Interviewer: The target is a PadR N-terminal domain-containing transcription regulator from Spirochaetota.

Target sequence: MERDEELLEKWKSQFRKGFLELCLLELLSAEGRSYGLAIMERMRDLGLDISEGTLYPLLMRLTKDGSIAASWETPEVGHPRKYYTITSLGATLLSAMIEEYDRSQAVRTGISGGGKAE

Starting minibinder: DRYKKELIFDLREFIFIAKEILKSDKASKSEKKELKGAIKKLKKSIKKGEGLEEILEKAEKVVKKYLKYLQ

Folding the sequences together gives this model.
């Protein structure tokens, strides 16, 4: 019981690294620019509970890689806030990631379904 | 309060970024001292719940100078 929970958590940790990246890019593409707290809350509402310790390193890496851009904005009312937007590179990568995700799902179901296509 | 919660989240993000810069060997001793000072002030402001907007503006300026070290 404890060992199977440990093995599952190890697998989930590895699985989530790529999956979270896809989800973040798709969120910014579909819903527009956002900021850290809003991203965490939106992901939680969609059923993906992520921590600050997971989200912020991902945001920093994607910014460094050029998949998203960060900018500081000061609204007429309120405080300066760091916003993230998907870049053209990020949108191109997202399209390719979605294709790979769909292919991976087809592989899994092809194995379990004895070769059935969707 | 939602507004205060959002300020605290943004301040925590700055602390995280500053700590990542401090892990880099690219920043000088004096630059790291400035970053450590900023972290201390950010943590104090979060704990007191006071001066959040002012410290956020100062933290932005300090962190932006050294973002190049995370490349």
């Amino acid at each position: 019981m404890e060992r199977d929970e440990e093995l599952l958590e190890k697998w989930k940790s590895q699985f989530r690294k790529g999956f979270l990246e896809l989800c973040l890019l798709e969120l910014l593409s579909a819903e527009g620019r956002s900021y850290g707290l809003a991203i965490m809350e939106r992901m939680r509402d969609l059923g993906l509970d992520i921590s600050e310790g997971t989200l912020y390193p991902l945001l920093m890496r994607l910014t460094k890689d050029g998949s998203i851009a960060a900018s500081w904005e000061t609204p007429e009312v309120g405080h300066p806030r760091k916003y993230y937007t998907i870049t053209s590179l990020g949108a191109t990568l997202l399209s390719a990631m979605i294709e790979e995700y769909d292919r991976s799902q087809a592989v899994r179901t092809g194995i379990s379904g004895g070769g059935k296509a969707e | 309060d939602r507004y205060k919660k959002e300020l605290i989240f943004d301040l925590r993000e700055f602390i995280f970024i500053a700590k990542e810069i401090l892990k880099s060997d690219k920043a000088s001793k004096s630059e790291k001292k400035e970053l450590k000072g900023a972290i201390k002030k950010l943590k104090k402001s979060i704990k007191k719940g006071e001066g959040l907007e002012e410290i956020l503006e100062k933290a932005e300026k300090v962190v932006k100078k050294y973002l190049k070290y995370l490349q």

All structures and binding outcomes here are computed, not measured.

The first variant is E13V, in binder helix 1. The start has no reliable pose, so its contacts are unknown. Which binds more tightly?

Designer: The start is predicted to. Valine removes a charge and suits helices less well, which may matter.

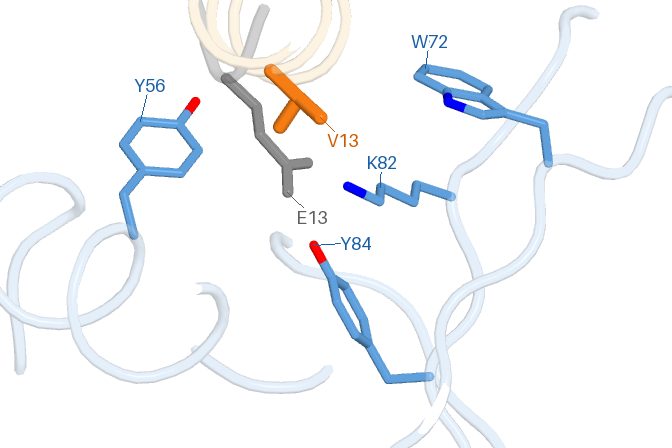
E13V near target Y56, W72, K82 and Y84, with the old side chain gray, the new orange and target residues blue. In every panel, a dashed line is a polar contact in that particular model; the text follows the consensus of the predictions, so the two can differ.

Interviewer: Any binding penalty from L7F with E13P, both in helix 1?

Designer: Yes, a predicted penalty. Proline may disrupt the helix, though its effect can't be separated from the bulkier F7.

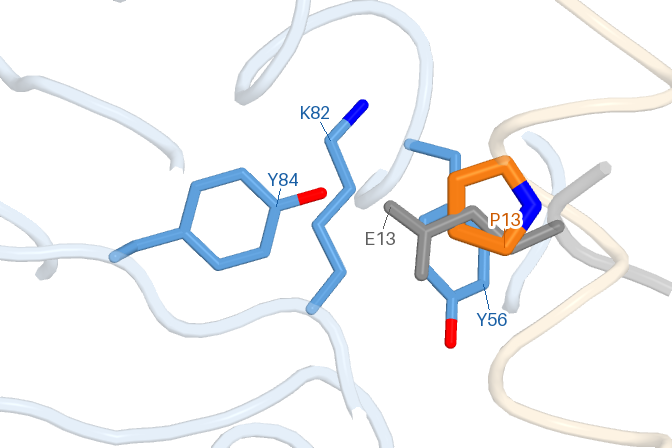
E13P near target Y56, K82 and Y84.

Interviewer: What is the expected outcome of K5I, in the same helix?

Designer: Likely impaired. A positive charge gives way to a branched hydrophobic group, but there are no trustworthy contacts to explain the loss.

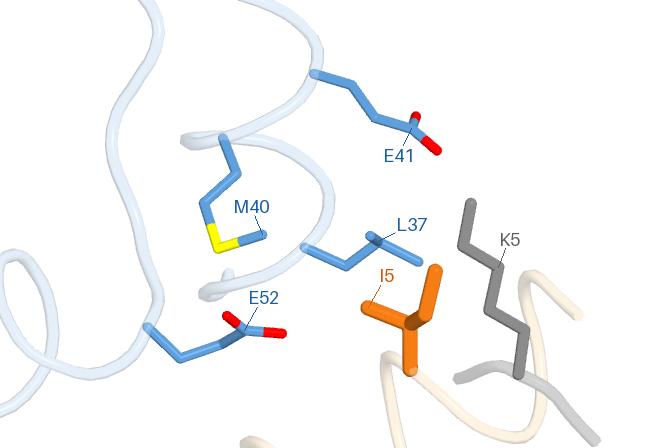
K5I near target L37, M40, E41 and E52.

Interviewer: Compare Y3K plus F9K, also in helix 1, with the start.

Designer: The start is predicted to bind more tightly. Trading two aromatic rings for lysines may remove useful packing surface.

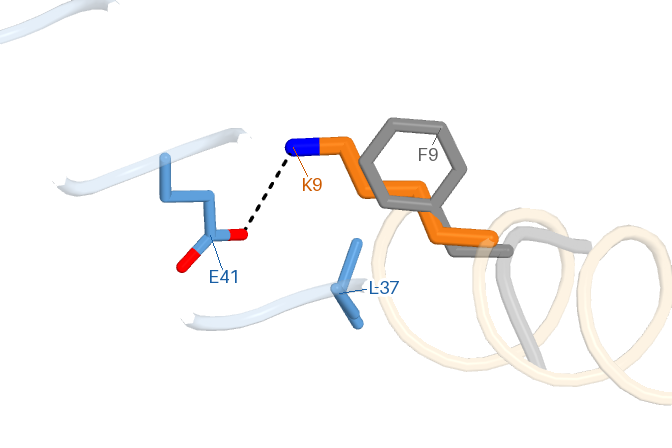
F9K near target L37 and E41, with the old binder laid onto the new pose.

Interviewer: Is there a cost to F16E in helix 1 with A38E in helix 2?

Designer: Yes, computed binding weakens. Both put charge where a nonpolar side chain was, which could hurt the interface or the fold.

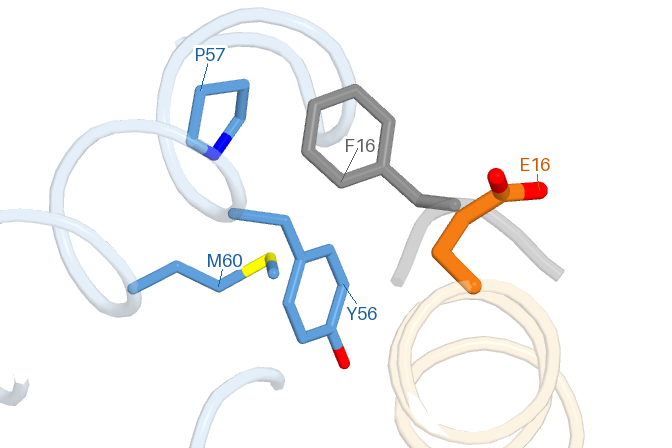
F16E near target Y56, P57 and M60.

Interviewer: What do you expect from K5G with R12S, in helix 1?

Designer: Weaker predicted binding. Two positive charges disappear and glycine can loosen a helix; either might contribute.

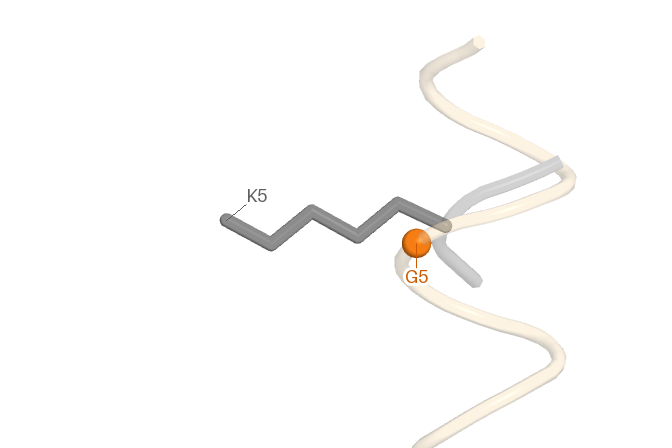
K5G, with the old binder laid onto the new pose and no target residue close enough to draw.

Interviewer: Which binds better, the start or R2E with E6F, early in helix 1?

Designer: The start, by prediction. One charge is reversed and another removed, but the pose is too uncertain to say which matters.

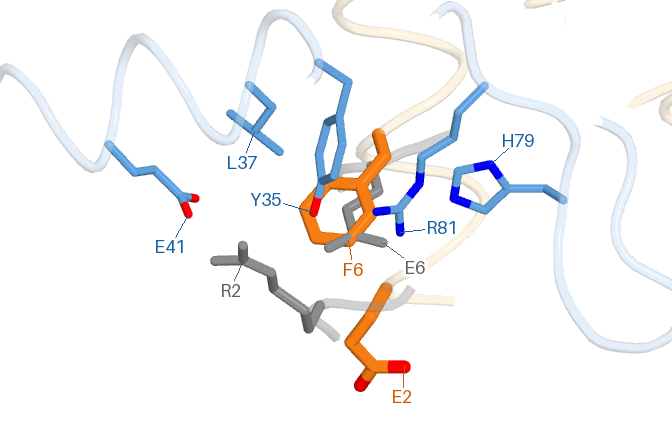
E6F and R2E near target Y35, L37, E41, H79 and R81.

Interviewer: Any penalty from F9L alone?

Designer: Yes, a modelled one. Leucine is still hydrophobic, so the ring's size or shape may count. The start remains the working design.

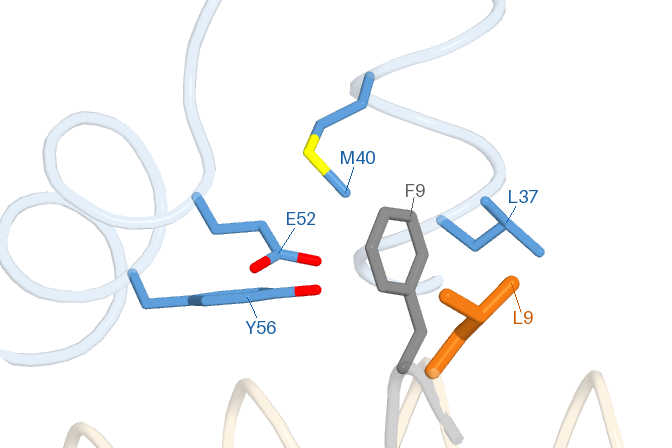
F9L near target L37, M40, E52 and Y56.

Interviewer: What is the outlook for L67E, in helix 3?

Designer: Predicted binding is greatly improved, and the pose is now well defined. E67 forms a salt bridge with target K82, and both hydrogen-bonds to and rests against target W72. Leucine can make neither polar interaction, so these probably anchor the binder. This becomes the working design.

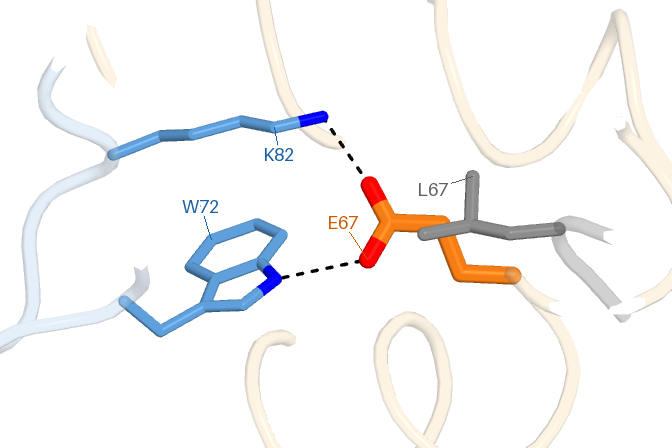
L67E near target W72 and K82.

Interviewer: Next is F16L with L56W. F16 lies against target Y56, P57 and M60, and L56, in helix 3, against target H79 and P80. Does the variant or the working design bind more tightly?

Designer: The working design, by a large predicted margin. L16 reaches only Y56. W56 keeps both partners, but binder E57 loses target P80, and binder E60 and V63 lose target W72. Leucine may underfill its patch while tryptophan displaces helix 3.

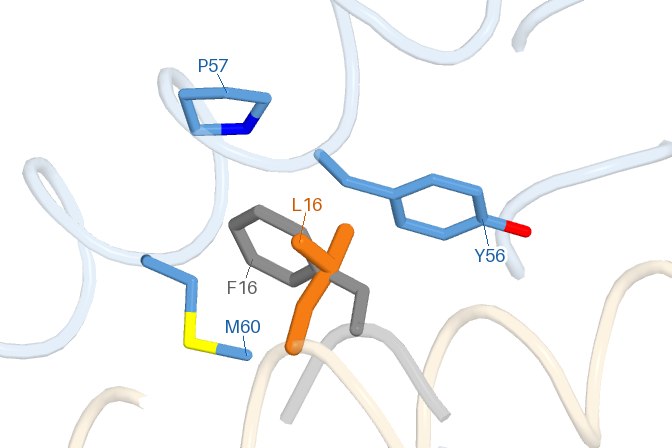
F16L near target Y56, P57 and M60.

Interviewer: Now F9L with F14S, in helix 1. F9 nestles among target G36, L37, M40, E52 and Y56, with a backbone hydrogen bond to Y56; F14 touches target W72. Any penalty?

Designer: A large one is predicted, and no dependable pose remains. Removing both rings probably strips away too much nonpolar contact.

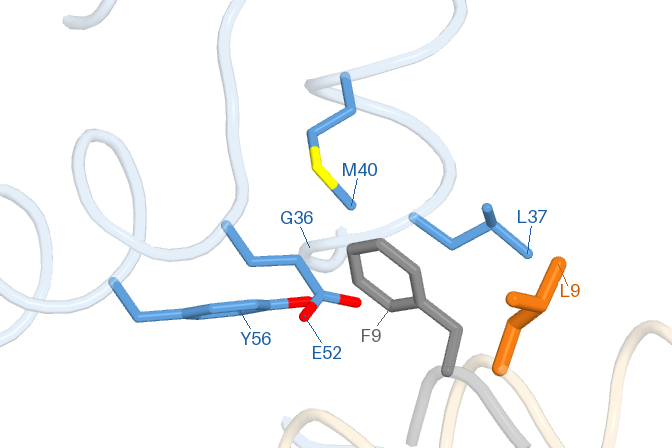
F9L near target G36, L37, M40, E52 and Y56.

Interviewer: Take Y3Q with D10Y, in helix 1. Y3 only grazes target G78 and H79. D10 contacts and hydrogen-bonds to H79, and forms a salt bridge with target R81. What is expected?

Designer: Much weaker binding is expected. Q3 touches H79, and Y10 touches H79 and R81 without the hydrogen bond or salt bridge. Binder E6 gains a hydrogen bond to H79, but binder K5 loses its bridge to target E41, and binder L56 leaves target H79 and P80. The new contacts apparently can't repay those losses.

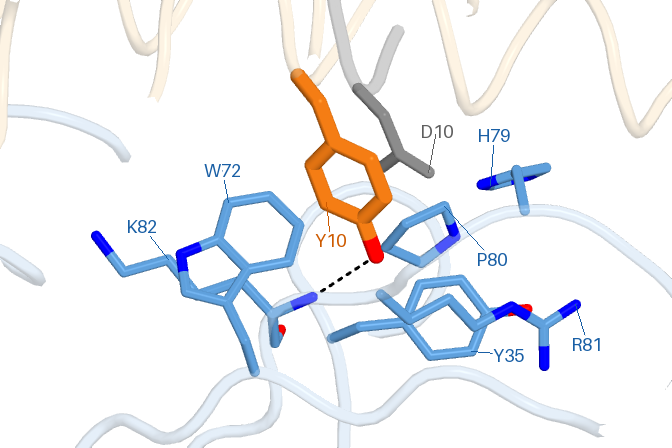
D10Y near target Y35, W72, H79, P80, R81 and K82.

Interviewer: Consider E6M with K64R. E6 touches target L37 and pairs with target R81; K64, in helix 3, leans on target W72. Which design binds better?

Designer: The prediction favors the working design. M6 keeps L37 and R64 keeps W72, but the R81 salt bridge goes, and binder E57 loses target P80. The missing charge pair is a plausible cause.

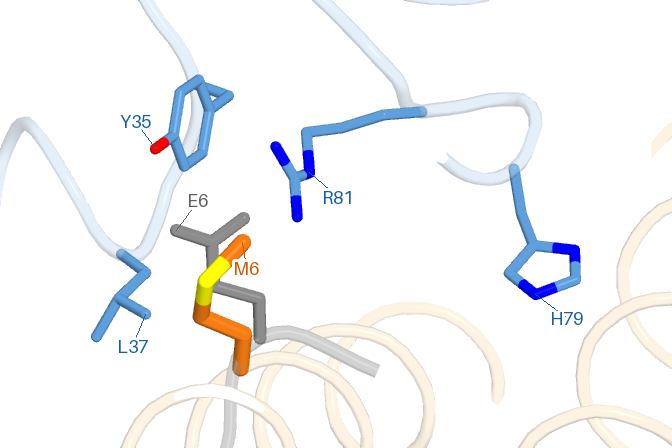
E6M near target Y35, L37, H79 and R81.

Interviewer: In helix 1, R12 forms a salt bridge with target E52, and F14 meets target W72. Any cost to R12Y with F14V?

Designer: Yes, a large computed cost, and the pose becomes uncertain. Tyrosine lacks the charge and valine may be too short for W72, though neither mutation is isolated.

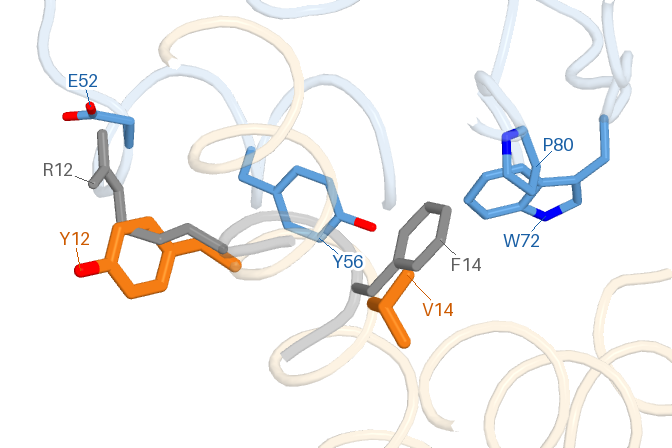
R12Y and F14V near target E52, Y56, W72 and P80.

Interviewer: What about K32R with E60F? K32, in helix 2, has no stable target contact; E60, in helix 3, lies against target W72 and P80.

Designer: Binding is predicted to improve. F60 keeps both partners and adds target T74, although binder I17 loses target K82. R32 still has no steady partner. A ring plausibly suits this largely nonpolar patch better than a carboxylate, but the mutations come as a pair. Both join the working design.

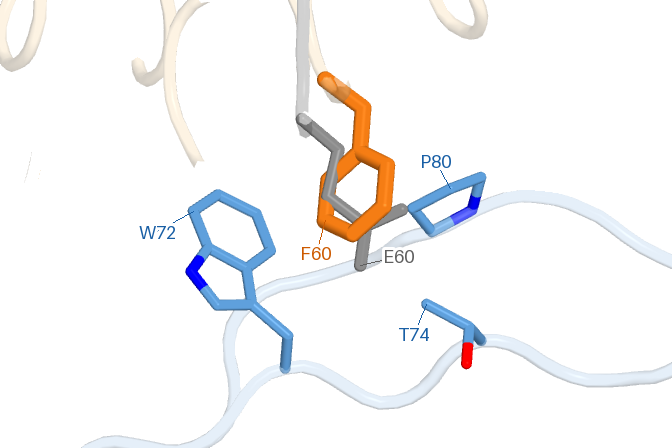
E60F near target W72, T74 and P80.

Interviewer: Compare that with F9L plus L70Q. F9 still occupies the patch around target L37, M40 and Y56, and L70, in helix 3, touches target M60.

Designer: The working design is predicted to bind far more tightly, and the variant can't be placed reliably. F9L is unfavorable alone in the start, and polar glutamine may also suit M60 poorly.

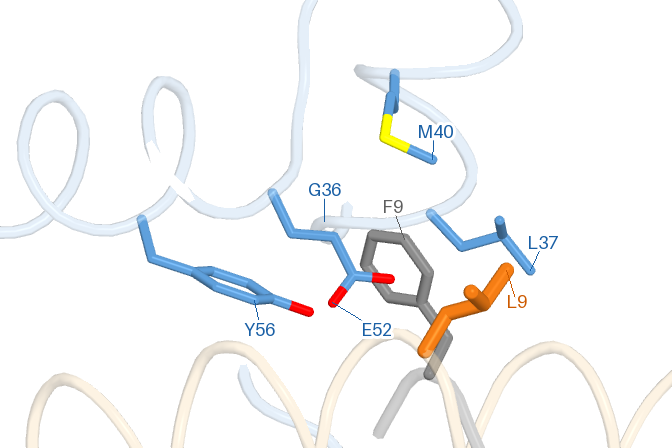
F9L near target G36, L37, M40, E52 and Y56, with the variant laid onto the earlier design's pose.

Interviewer: Any penalty from F14L with E57N? F14 contacts target W72, and E57, in helix 3, contacts target P80.

Designer: None; it's a predicted gain, and both are kept. L14 still meets W72, while N57 hydrogen-bonds to the backbone of target G78. Binder Y3 and E53 gain packing against target H79 and G78, respectively. Binder D10 loses packing against target R81, as do binder V63 and E67 against W72. Asparagine's amide may fit this loop better while leucine suffices at 14, but their shares are unresolved.

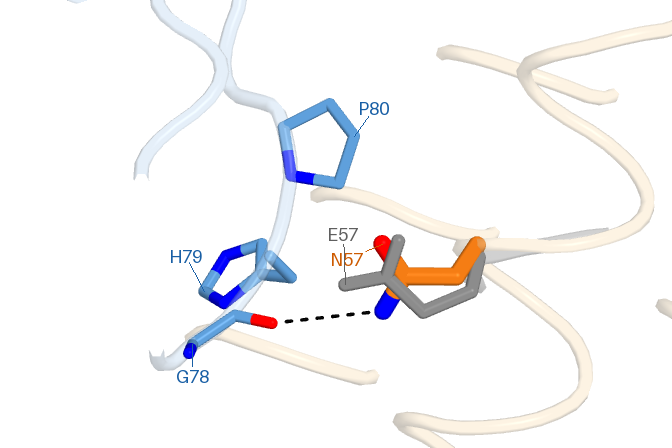
E57N near target G78, H79 and P80.

Interviewer: Which design ranks best overall?

Designer: The one carrying F14L, K32R, E57N, E60F and L67E, with far better predicted binding than the start and a confidently modelled interface.

Its sequence: DRYKKELIFDLRELIFIAKEILKSDKASKSERKELKGAIKKLKKSIKKGEGLEEILNKAFKVVKKYEKYLQ

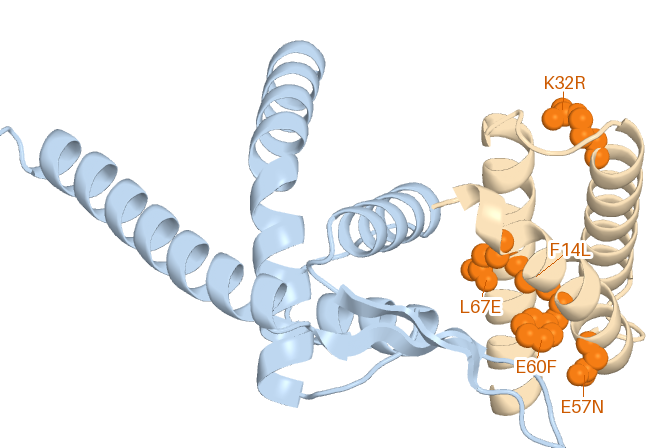
The final complex, with the target pale blue, the binder pale orange and side chains that differ from the start as orange spheres.

Interviewer: What does this target want from a binder?

Designer: On helix 3, the predictions most clearly favor glutamate at 67, facing target W72 and K82. With less certain individual credit, they favor an aromatic at 60 against target W72, T74 and P80, and an amide at 57 for the target's G78 backbone.

On helix 1, they favor phenylalanine at 9 against target L37 and M40, and probably at 16 against target Y56, P57 and M60. Position 14 seems to need a sizeable hydrophobic side chain for W72. Complementary charges surround these: binder R2 and K5 for target E41, binder E6 and D10 for target R81, and binder R12 for target E52. Binder E13 hydrogen-bonds to target Y84.

The predictions disfavor leucine at 9 and valine at 13. Paired mutations also suggest avoiding broken salt bridges, proline or glycine in helix 1, tryptophan at 56, and a polar side chain at 70.